# Fitting a minibinder to geranylgeranylglyceryl phosphate synthase

How can a small helical protein cover a nonpolar patch while accommodating the acidic and basic side chains around it? This site on geranylgeranylglyceryl phosphate synthase from Methanospirillum hungatei JF-1 poses that problem for a 92-residue binder.

Target sequence: MHTKWKTWAHVTKLDPDKHLTEDEIAEIATSGTDALILSGTLNITKDNMSQLRDQVKEYGLPLVVEPAGPESVIFHGIDLLYVASVMNTSDARWIVGKHRDWAMNPDIVWEKVIPEAYIVLNPNSAVGRVTGADCGISAEEVAAYASIADHYFKFPIVYIEYSGMYGNPDIVKRAGEAIDHAVLYYGGGIDSAEKAAEMAKYADTIVVGNAVYEKGVKTLLETVQAVQ

Starting binder: ESLLTDSELENAKEAVSYLLNSFAAEYKFGGDKEAVLEDLAEMLLDIIRSIAKSAAEADPGVDEQDVYDEVYAMAAEMAQKHLDRLEAELSN

Structure prediction before any mutation:
């Protein structure tokens, strides 16, 4: 797993608090998506995170946890833990402060942790509100944050985060032009093959989440096929 | 019945939940629980104000203070439930 995740083109985000049938899980897991990200913000506990892990682990896909906070972190049976730092905030607690608090926990399996440089561009999202992210920044400012994340901080992931909103492909393109080593992730509002193909031109990895629940597994399959 | 749309209400719950979860480690392992709770309360009130402002801007038929009061009540209930869980964990 050490560097295999850097080659992923399409990943599917699943929410432990949202219901999927066994057939839907099987279709998602056999869709051709490269990995599953177990992630959610409402009513997420170690218990329901572990239950989702157990539902999907038989399919042999890489499993990633991307927690909103420490109460949803699990390590057992998980390949990677993605932990976000928000770049476009003036509040240092969302850059490093909350991470310090978490690191007081002696049970962290650091070998599984992959840091993400989040650039948050949806002001109506939970992460946008809570972190006070400056979501109105220009494409040039996004590219500058991406460049700092990659060249100065050495983050392995730069993640353009639009949550449930479809973003501006030019912003993603310019972020990609500004980085050399980090993998560029895009997440937000990919709910069709056309949108998946468009963002896949500029991002290394696209993340599809809400569409699974809002439009169904057939839509997810179409987004996988669009980037293969 | 809520003054928020279904989507606005879900987003509000997600923001409150996000904030509450982000303080769990500091509350459990930090040295000054009272200071942690004061920080949490200040940020929670800011989020409530932001949600109320956004809702009133989106719908002129909705009073900002009425939305604030609804979201405050919801957030206070969520916060108390969360703190009760954290205290139960510390007791075990």
């Amino acid at each position: 797993m050490h560097t295999k995740w850097k080659t992923w083109a399409h990943v599917t985000k699943l929410d432990p608090d949202k219901h999927l049938t066994e057939d839907e899980i099987a279709e998602i897991a056999t869709s051709g998506t490269d990995a599953l990200i177990l992630s959610g913000t409402l009513n997420i506990t170690k218990d329901n995170m572990s239950q989702l892990r157990d539902q999907v682990k038989e399919y042999g896909l890489p499993l990633v946890v991307e927690p909103a906070g420490p109460e949803s972190v699990i390590f057992h049976g998980i390949d990677l833990l993605y932990v976000a730092s928000v770049m476009n905030t003036s509040d240092a607690r969302w850059i490093v402060g909350k991470h310090r608090d978490w690191a007081m926990n002696p049970d962290i399996v650091w070998e599984k942790v992959i840091p993400e440089a989040y650039i948050v561009l949806n002001p109506n999202s939970a992460v946008g509100r809570v972190t006070g992210a400056d979501c109105g920044i220009s494409a040039e400012e996004v590219a500058a944050y991406a460049s700092i994340a990659d060249h100065y901080f050495k983050f392995p992931i730069v993640y353009i985060e639009y949550s449930g909103m479809y973003g501006n492909p030019d912003i993603v393109k310019r972020a990609g032009e500004a980085i050399d080593h980090a993998v560029l992730y895009y997440g937000g509002g990919i709910d069709s093959a056309e949108k998946a193909a468009e963002m896949a031109k500029y991002a290394d990895t696209i993340v599809v989440g809400n569409a699974v629940y809002e439009k169904g597994v057939k839509t997810l399959l179409e987004t996988v096929q669009a980037v293969q | 019945e809520s003054l928020l749309t279904d989507s606005e209400l879900e987003n509000a719950k997600e923001a409150v939940s996000y904030l509450l979860n982000s303080f769990a480690a500091e509350y459990k392992f930090g040295g000054d629980k009272e200071a942690v709770l004061e920080d949490l309360a200040e940020m929670l009130l800011d989020i409530i104000r932001s949600i109320a402002k956004s809702a009133a801007e989106a719908d002129p038929g909705v009073d900002e203070q009425d939305v604030y009061d609804e979201v405050y009540a919801m957030a206070a209930e969520m916060a108390q439930k969360h703190l009760d869980r954290l205290e139960a964990e510390l007791s075990n």

Every structure and outcome here reflects a computational prediction of the interface, not an experiment. Each trial mutates the current lead, initially the starting binder, and is compared with it.

## Trial 1: Y18I + S22N + E26H

On binder helix 1, Tyr18 contacts target Ala68, Trp94, Val127 and Val130. Binder Ser22 touches target Trp94 and Lys98, and binder Glu26 pairs with that lysine. What does replacing all three do?

Result: The predicted effect is negative. Binder Ile18 and Asn22 still touch target Trp94, but the salt bridge disappears and binder Leu19 loses its packing. Either loss could be responsible.

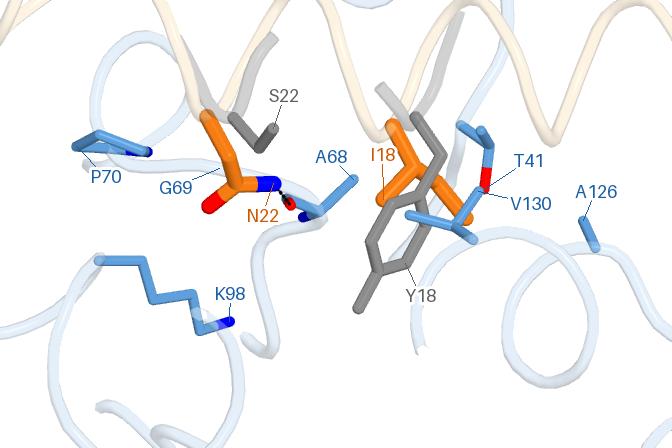
Y18I + S22N near target Thr41, Ala68 and Val130, with old side chains gray, new ones orange and target residues blue. The close-ups each come from a single predicted structure, whose polar contacts are dashed; the text counts only contacts that most of the models share.

## Trial 2: F29W + M43W + S50W

Binder Phe29 touches target Met104 and Asn105. On binder helix 2, Met43 meets target Arg93 and Trp94, and Ser50 hydrogen-bonds to target Arg129. How do tryptophans fare?

Result: Predicted binding is essentially unchanged. Binder Trp29 additionally reaches target Pro70 and Trp102, while binder Trp50 gives up the hydrogen bond. Gains and losses may cancel.

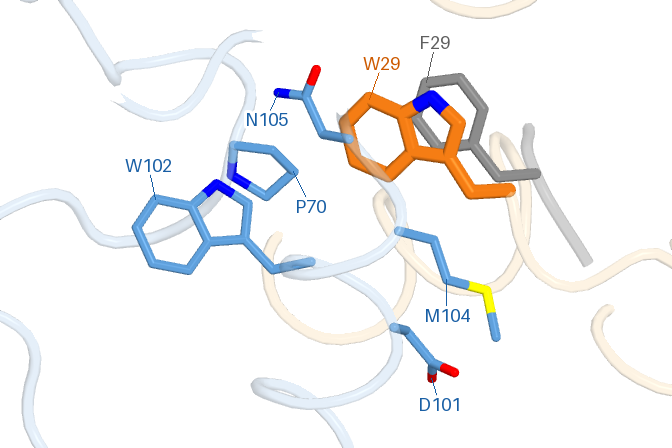
F29W near target Pro70, Trp102 and Met104.

## Trial 3: F29N + I47V + G61S

Binder Phe29 rests against target Met104, binder Ile47 touches target Val130, and binder loop residue Gly61 has no lasting contact. What follows from these mutations?

Result: The variant ranks higher and becomes the current lead. Binder Asn29 hydrogen-bonds to target Asp101's backbone, Val47 retains its packing, and binder Lys28 pairs with target Glu71. The added polar bonds may help, though no mutation is isolated.

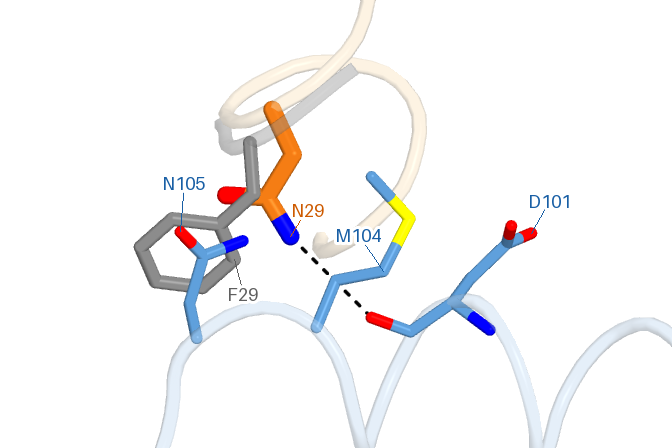
F29N near target Asp101, Met104 and Asn105.

## Trial 4: K13R + L19W + E26K

Binder Lys13 touches target Leu42, Leu19 covers target Trp94 and Val130, and Glu26 pairs with target Lys98. What do added bulk and reversed charge do?

Result: Predicted binding is sharply reduced, with no reliable placement of the binder. Crowding by tryptophan or repulsion between lysines is plausible.

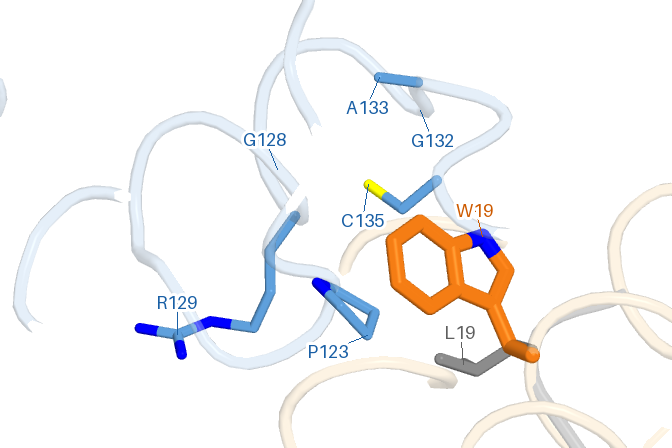
L19W with target Pro123, Arg129 and Cys135.

## Trial 5: E10Y + L37I

Binder Glu10 grazes target Leu42, while binder Leu37 has no steady target partner. How do tyrosine and isoleucine compare?

Result: The predicted effect is positive, and both mutations carry forward. Binder Tyr10 lies against target Leu42, and binder Glu14 gains contact with target Thr41. A ring covering leucine is a likely benefit, although binder Ile37 may contribute.

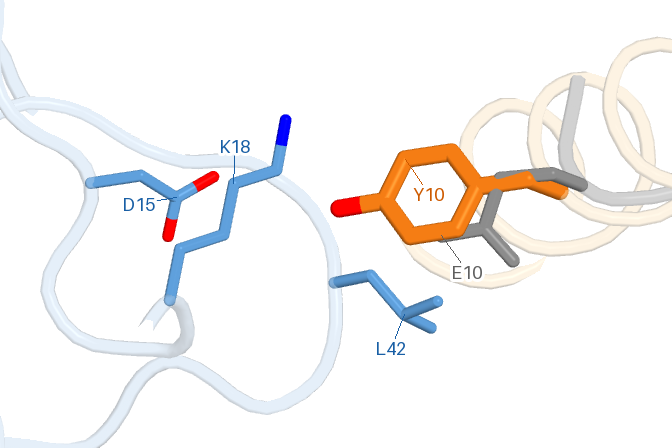
E10Y near target Asp15, Lys18 and Leu42.

## Trial 6: A25H + K28R + S50Y

Binder Ala25 touches target Asp101, Lys28 now only brushes target Glu71, and Ser50 hydrogen-bonds to target Arg129. What happens when all three grow?

Result: The variant scores far below the current lead. Its placement is uncertain, so contacts cannot explain why. Tryptophan is tolerated at binder position 50 in trial 2, arguing against bulk there alone.

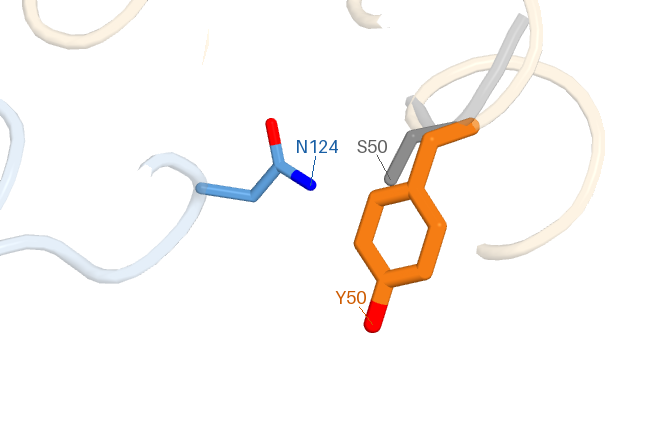
S50Y with target Asn124.

## Trial 7: S54D + S91A

Binder Ser54 hydrogen-bonds to target Asn124 and Arg129; Ser91, on binder helix 3, makes no lasting contact. What does this pair of mutations do?

Result: The ranking holds about level. Binder Asp54 forms a salt bridge with target Arg129, perhaps only repaying the lost hydrogen bonds.

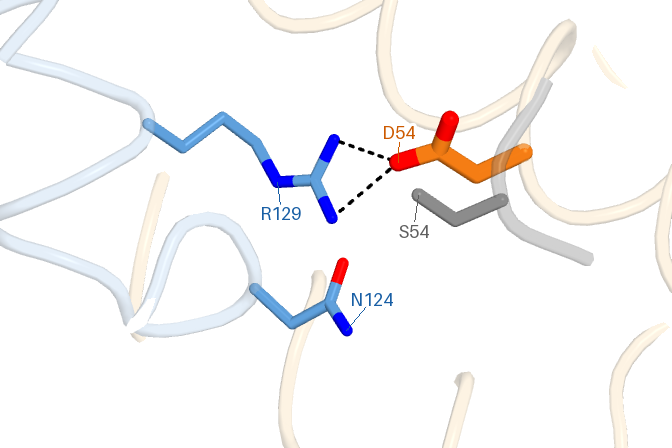
S54D near target Asn124 and Arg129.

## Trial 8: A25S + N29R + S54D

Binder Ala25 and Asn29 meet target Asp101, while binder Ser54 bonds to target Asn124 and Arg129. How do more polar and charged replacements fare?

Result: Predicted binding is about the same. Binder Arg29 and Asp54 pair with target Asp101 and Arg129, respectively. The cost of stripping water from charges may offset their attraction.

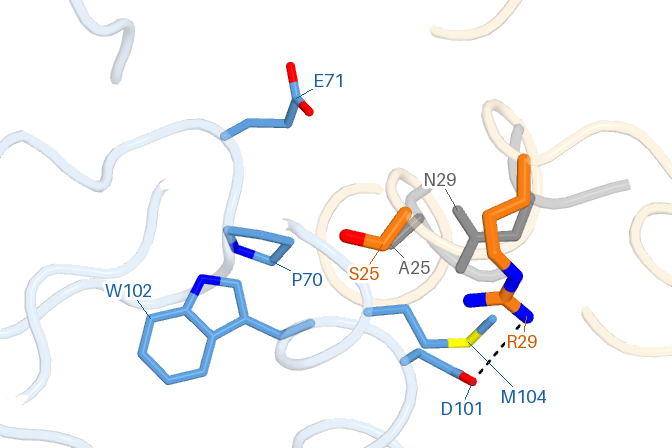
N29R + A25S near target Asp101 and Met104.

## Trial 9: F23M + A24S + S54D

Binder Phe23 skims target Arg93 and Lys98, Ala24 touches target Glu71, and Ser54 bonds to target Asn124 and Arg129. Does the ranking move?

Result: It hardly shifts. Binder Met23 contacts target Arg93, Ser24 hydrogen-bonds to target Glu71, and Asp54 repeats its salt bridge. Losses elsewhere along binder helix 1 may balance these gains.

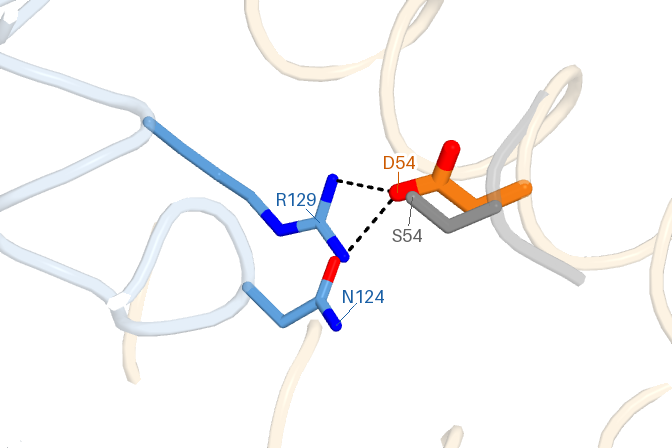
S54D beside target Asn124 and Arg129.

## Trial 10: Y10W + E14S

Binder Tyr10 and Glu14 rest on target Leu42 and Thr41, respectively. What comes of enlarging one and shortening the other?

Result: The variant ranks lower. Binder Trp10 touches target Lys18 and Leu42, and Ser14 hydrogen-bonds to target Thr41. However, binder Tyr18 loses target Thr41 and Ala68, suggesting a less snug helix.

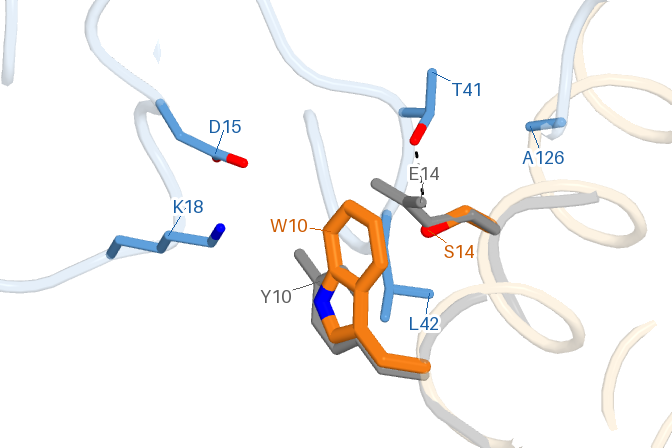
Y10W + E14S near target Lys18, Thr41 and Leu42.

## Trial 11: Y10E + A24S + S54D

Binder Tyr10 covers target Leu42, Ala24 touches target Glu71, and Ser54 bonds to target Asn124 and Arg129. What does greater polarity do?

Result: Predicted binding is slightly reduced. Binder Ser24 and Asp54 repeat their earlier bonds, while binder Glu10 leaves target Leu42 to pair with target Lys18. That salt bridge may not repay the lost packing.

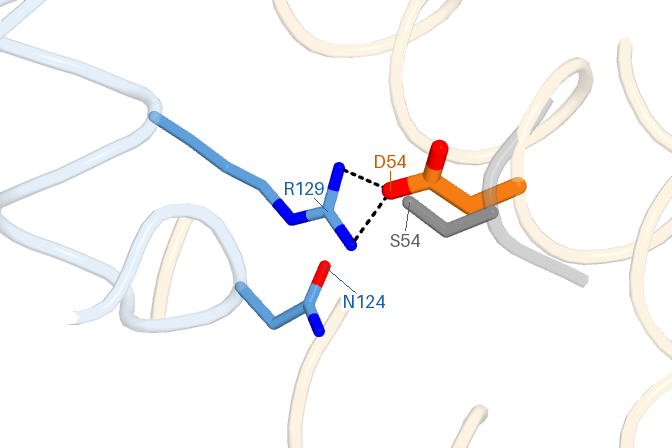
S54D with target Asn124 and Arg129.

## Trial 12: K13E + S22D + V47L

Binder Lys13 touches target Leu42, Ser22 nestles against target Trp94 and Lys98, and Val47 meets target Val130. How do two acids and a leucine fare?

Result: The predicted effect is strongly negative, and no dependable binding geometry emerges. Burying aspartate against target Trp94 could be costly, but the other mutations remain suspects.

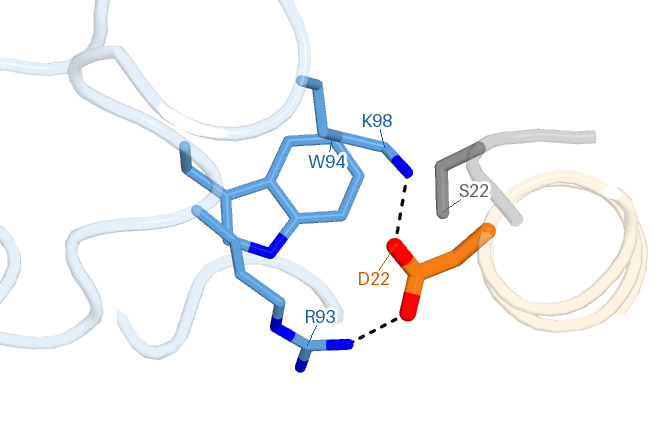
S22D with target Arg93, Trp94 and Lys98.

## Trial 13: Y10R + S17A + N29Q

Binder Tyr10 covers target Leu42, while binder Ser17 and Asn29 hydrogen-bond to the target backbone at Thr41 and Asp101. What does replacing them do?

Result: The variant roughly ties the current lead. Both hydrogen bonds go, but binder Asn21 picks up target Thr41. Binder Arg10 retains target Leu42 and pairs with target Asp15 and Asp17, possibly compensating.

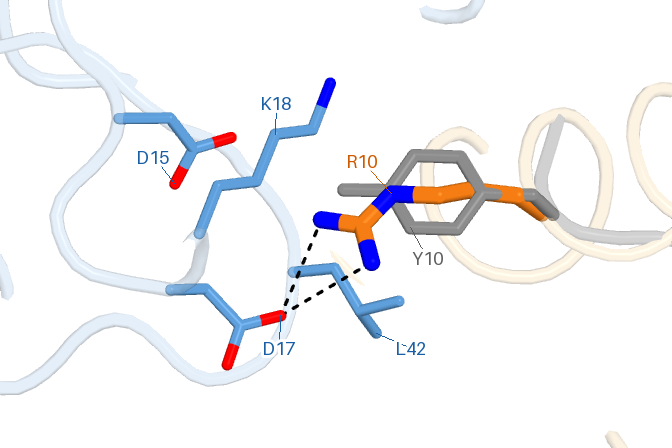
Y10R near target Asp15, Asp17 and Leu42.

## Trial 14: L19F + M43Q + I51Y

Binder Leu19 and Met43 both contact target Trp94, and binder Ile51 leans on target Arg129. How do two rings and an amide compare?

Result: The variant ranks far lower. The rings keep their predecessors' partners, but binder Gln43 leaves target Trp94 and hydrogen-bonds to target Arg93. Binder Tyr18 loses target Val130 and binder Glu26 loses its salt bridge, suggesting a disturbed interface centre.

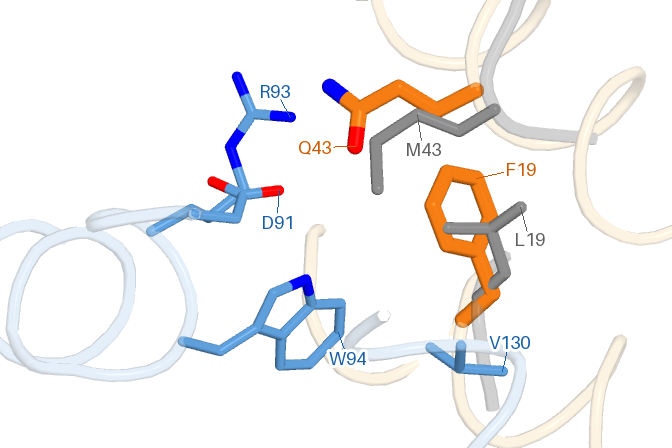
M43Q + L19F near target Arg93, Trp94 and Val130.

## Trial 15: A25L + E34D + S54D

Binder Ala25 touches target Asp101, Glu34 lacks a steady target partner, and Ser54 bonds to target Asn124 and Arg129. What is the combined effect?

Result: The predicted effect is roughly neutral. Binder Leu25 reaches target Pro70 and Asp54 pairs with target Arg129, gains perhaps offset by binder Leu19 losing target Trp94.

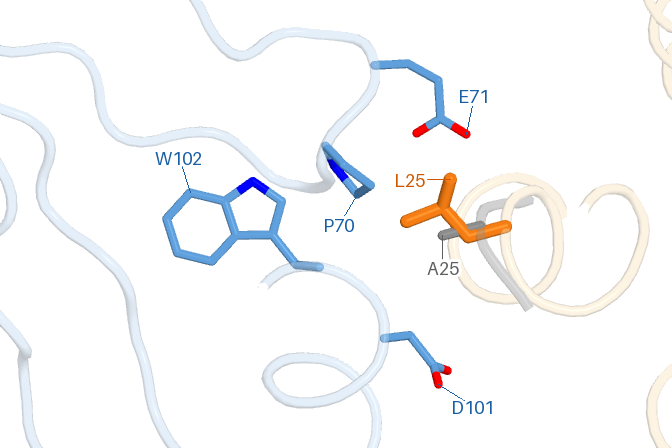
A25L near target Pro70 and Asp101.

## Trial 16: A15S + Y18F + V47I

Binder Ala15 touches target Ala126, Val47 meets target Val130, and Tyr18 spans the patch including both. What do these conservative mutations do?

Result: Predicted binding is practically unchanged. Binder Ser15 and Ile47 keep those partners, and binder Phe18 preserves all of tyrosine's packing, suggesting the hydroxyl is dispensable.

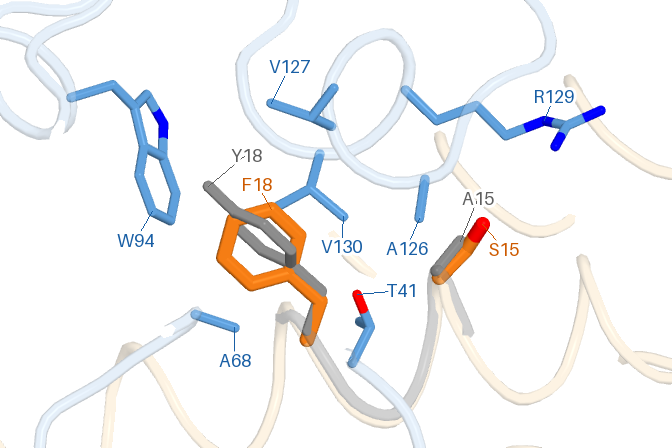
Y18F + A15S near target Trp94, Ala126 and Val130.

## Trial 17: S17A + A24S + D39E

Binder Ser17 hydrogen-bonds to target Thr41's backbone, Ala24 touches target Glu71, and Asp39 scarcely reaches target Arg93. How does this combination fare?

Result: It scores slightly above the current lead and replaces it. Binder Ala17 lies against target Thr41 and Leu42, while binder Asn21 takes over the backbone bond. Binder Ser24 hydrogen-bonds to target Glu71, and Glu39 forms a salt bridge with target Arg93. Glutamate's longer reach may help, though its share is unresolved.

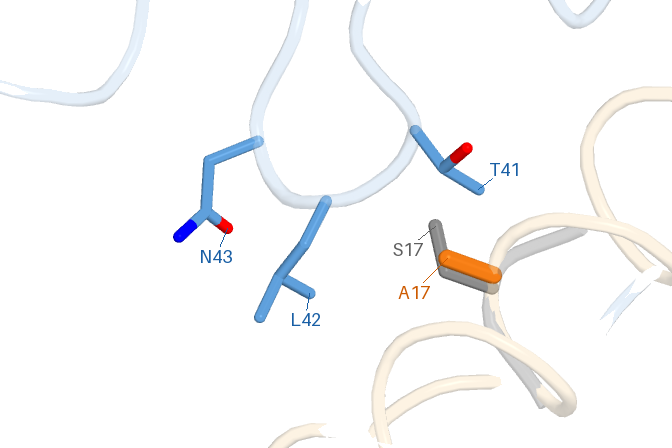
S17A near target Thr41, Leu42 and Asn43.

## E10Y + S17A + A24S + F29N + L37I + D39E + I47V + G61S

The best design combines trials 3, 5 and 17. It ranks far above the start, with a confidently predicted interface.

Final binder: ESLLTDSELYNAKEAVAYLLNSFSAEYKNGGDKEAVIEELAEMLLDVIRSIAKSAAEADPSVDEQDVYDEVYAMAAEMAQKHLDRLEAELSN

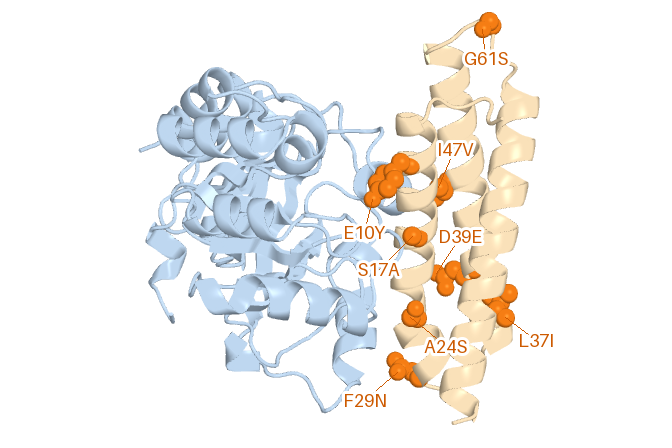
The final complex, with the target pale blue, the binder pale orange and mutated side chains as orange spheres.

The predictions favor a nonpolar centre: an aromatic ring at binder position 18, with Leu19, Met43 and valine or isoleucine at 47, covering the target patch around Trp94 and Val130. Binder Tyr10 extends the packing to target Leu42.

Around that centre, they favor small binder Ser22 and acidic Glu26 beside target Lys98. Binder Ser24, Asn29 and Glu39 suit target Glu71, Asp101 and Arg93, respectively, while binder Ser50 and Ser54 hydrogen-bond to target Arg129. Combinations adding a salt bridge from binder position 54 bring no predicted gain.

The predictions disfavor combinations that enlarge binder Leu19, put an acid at 22, remove the acid at 26 or put an amide at 43, as well as A25H + K28R + S50Y. Because these mutations come in groups, each single-position preference remains an inference.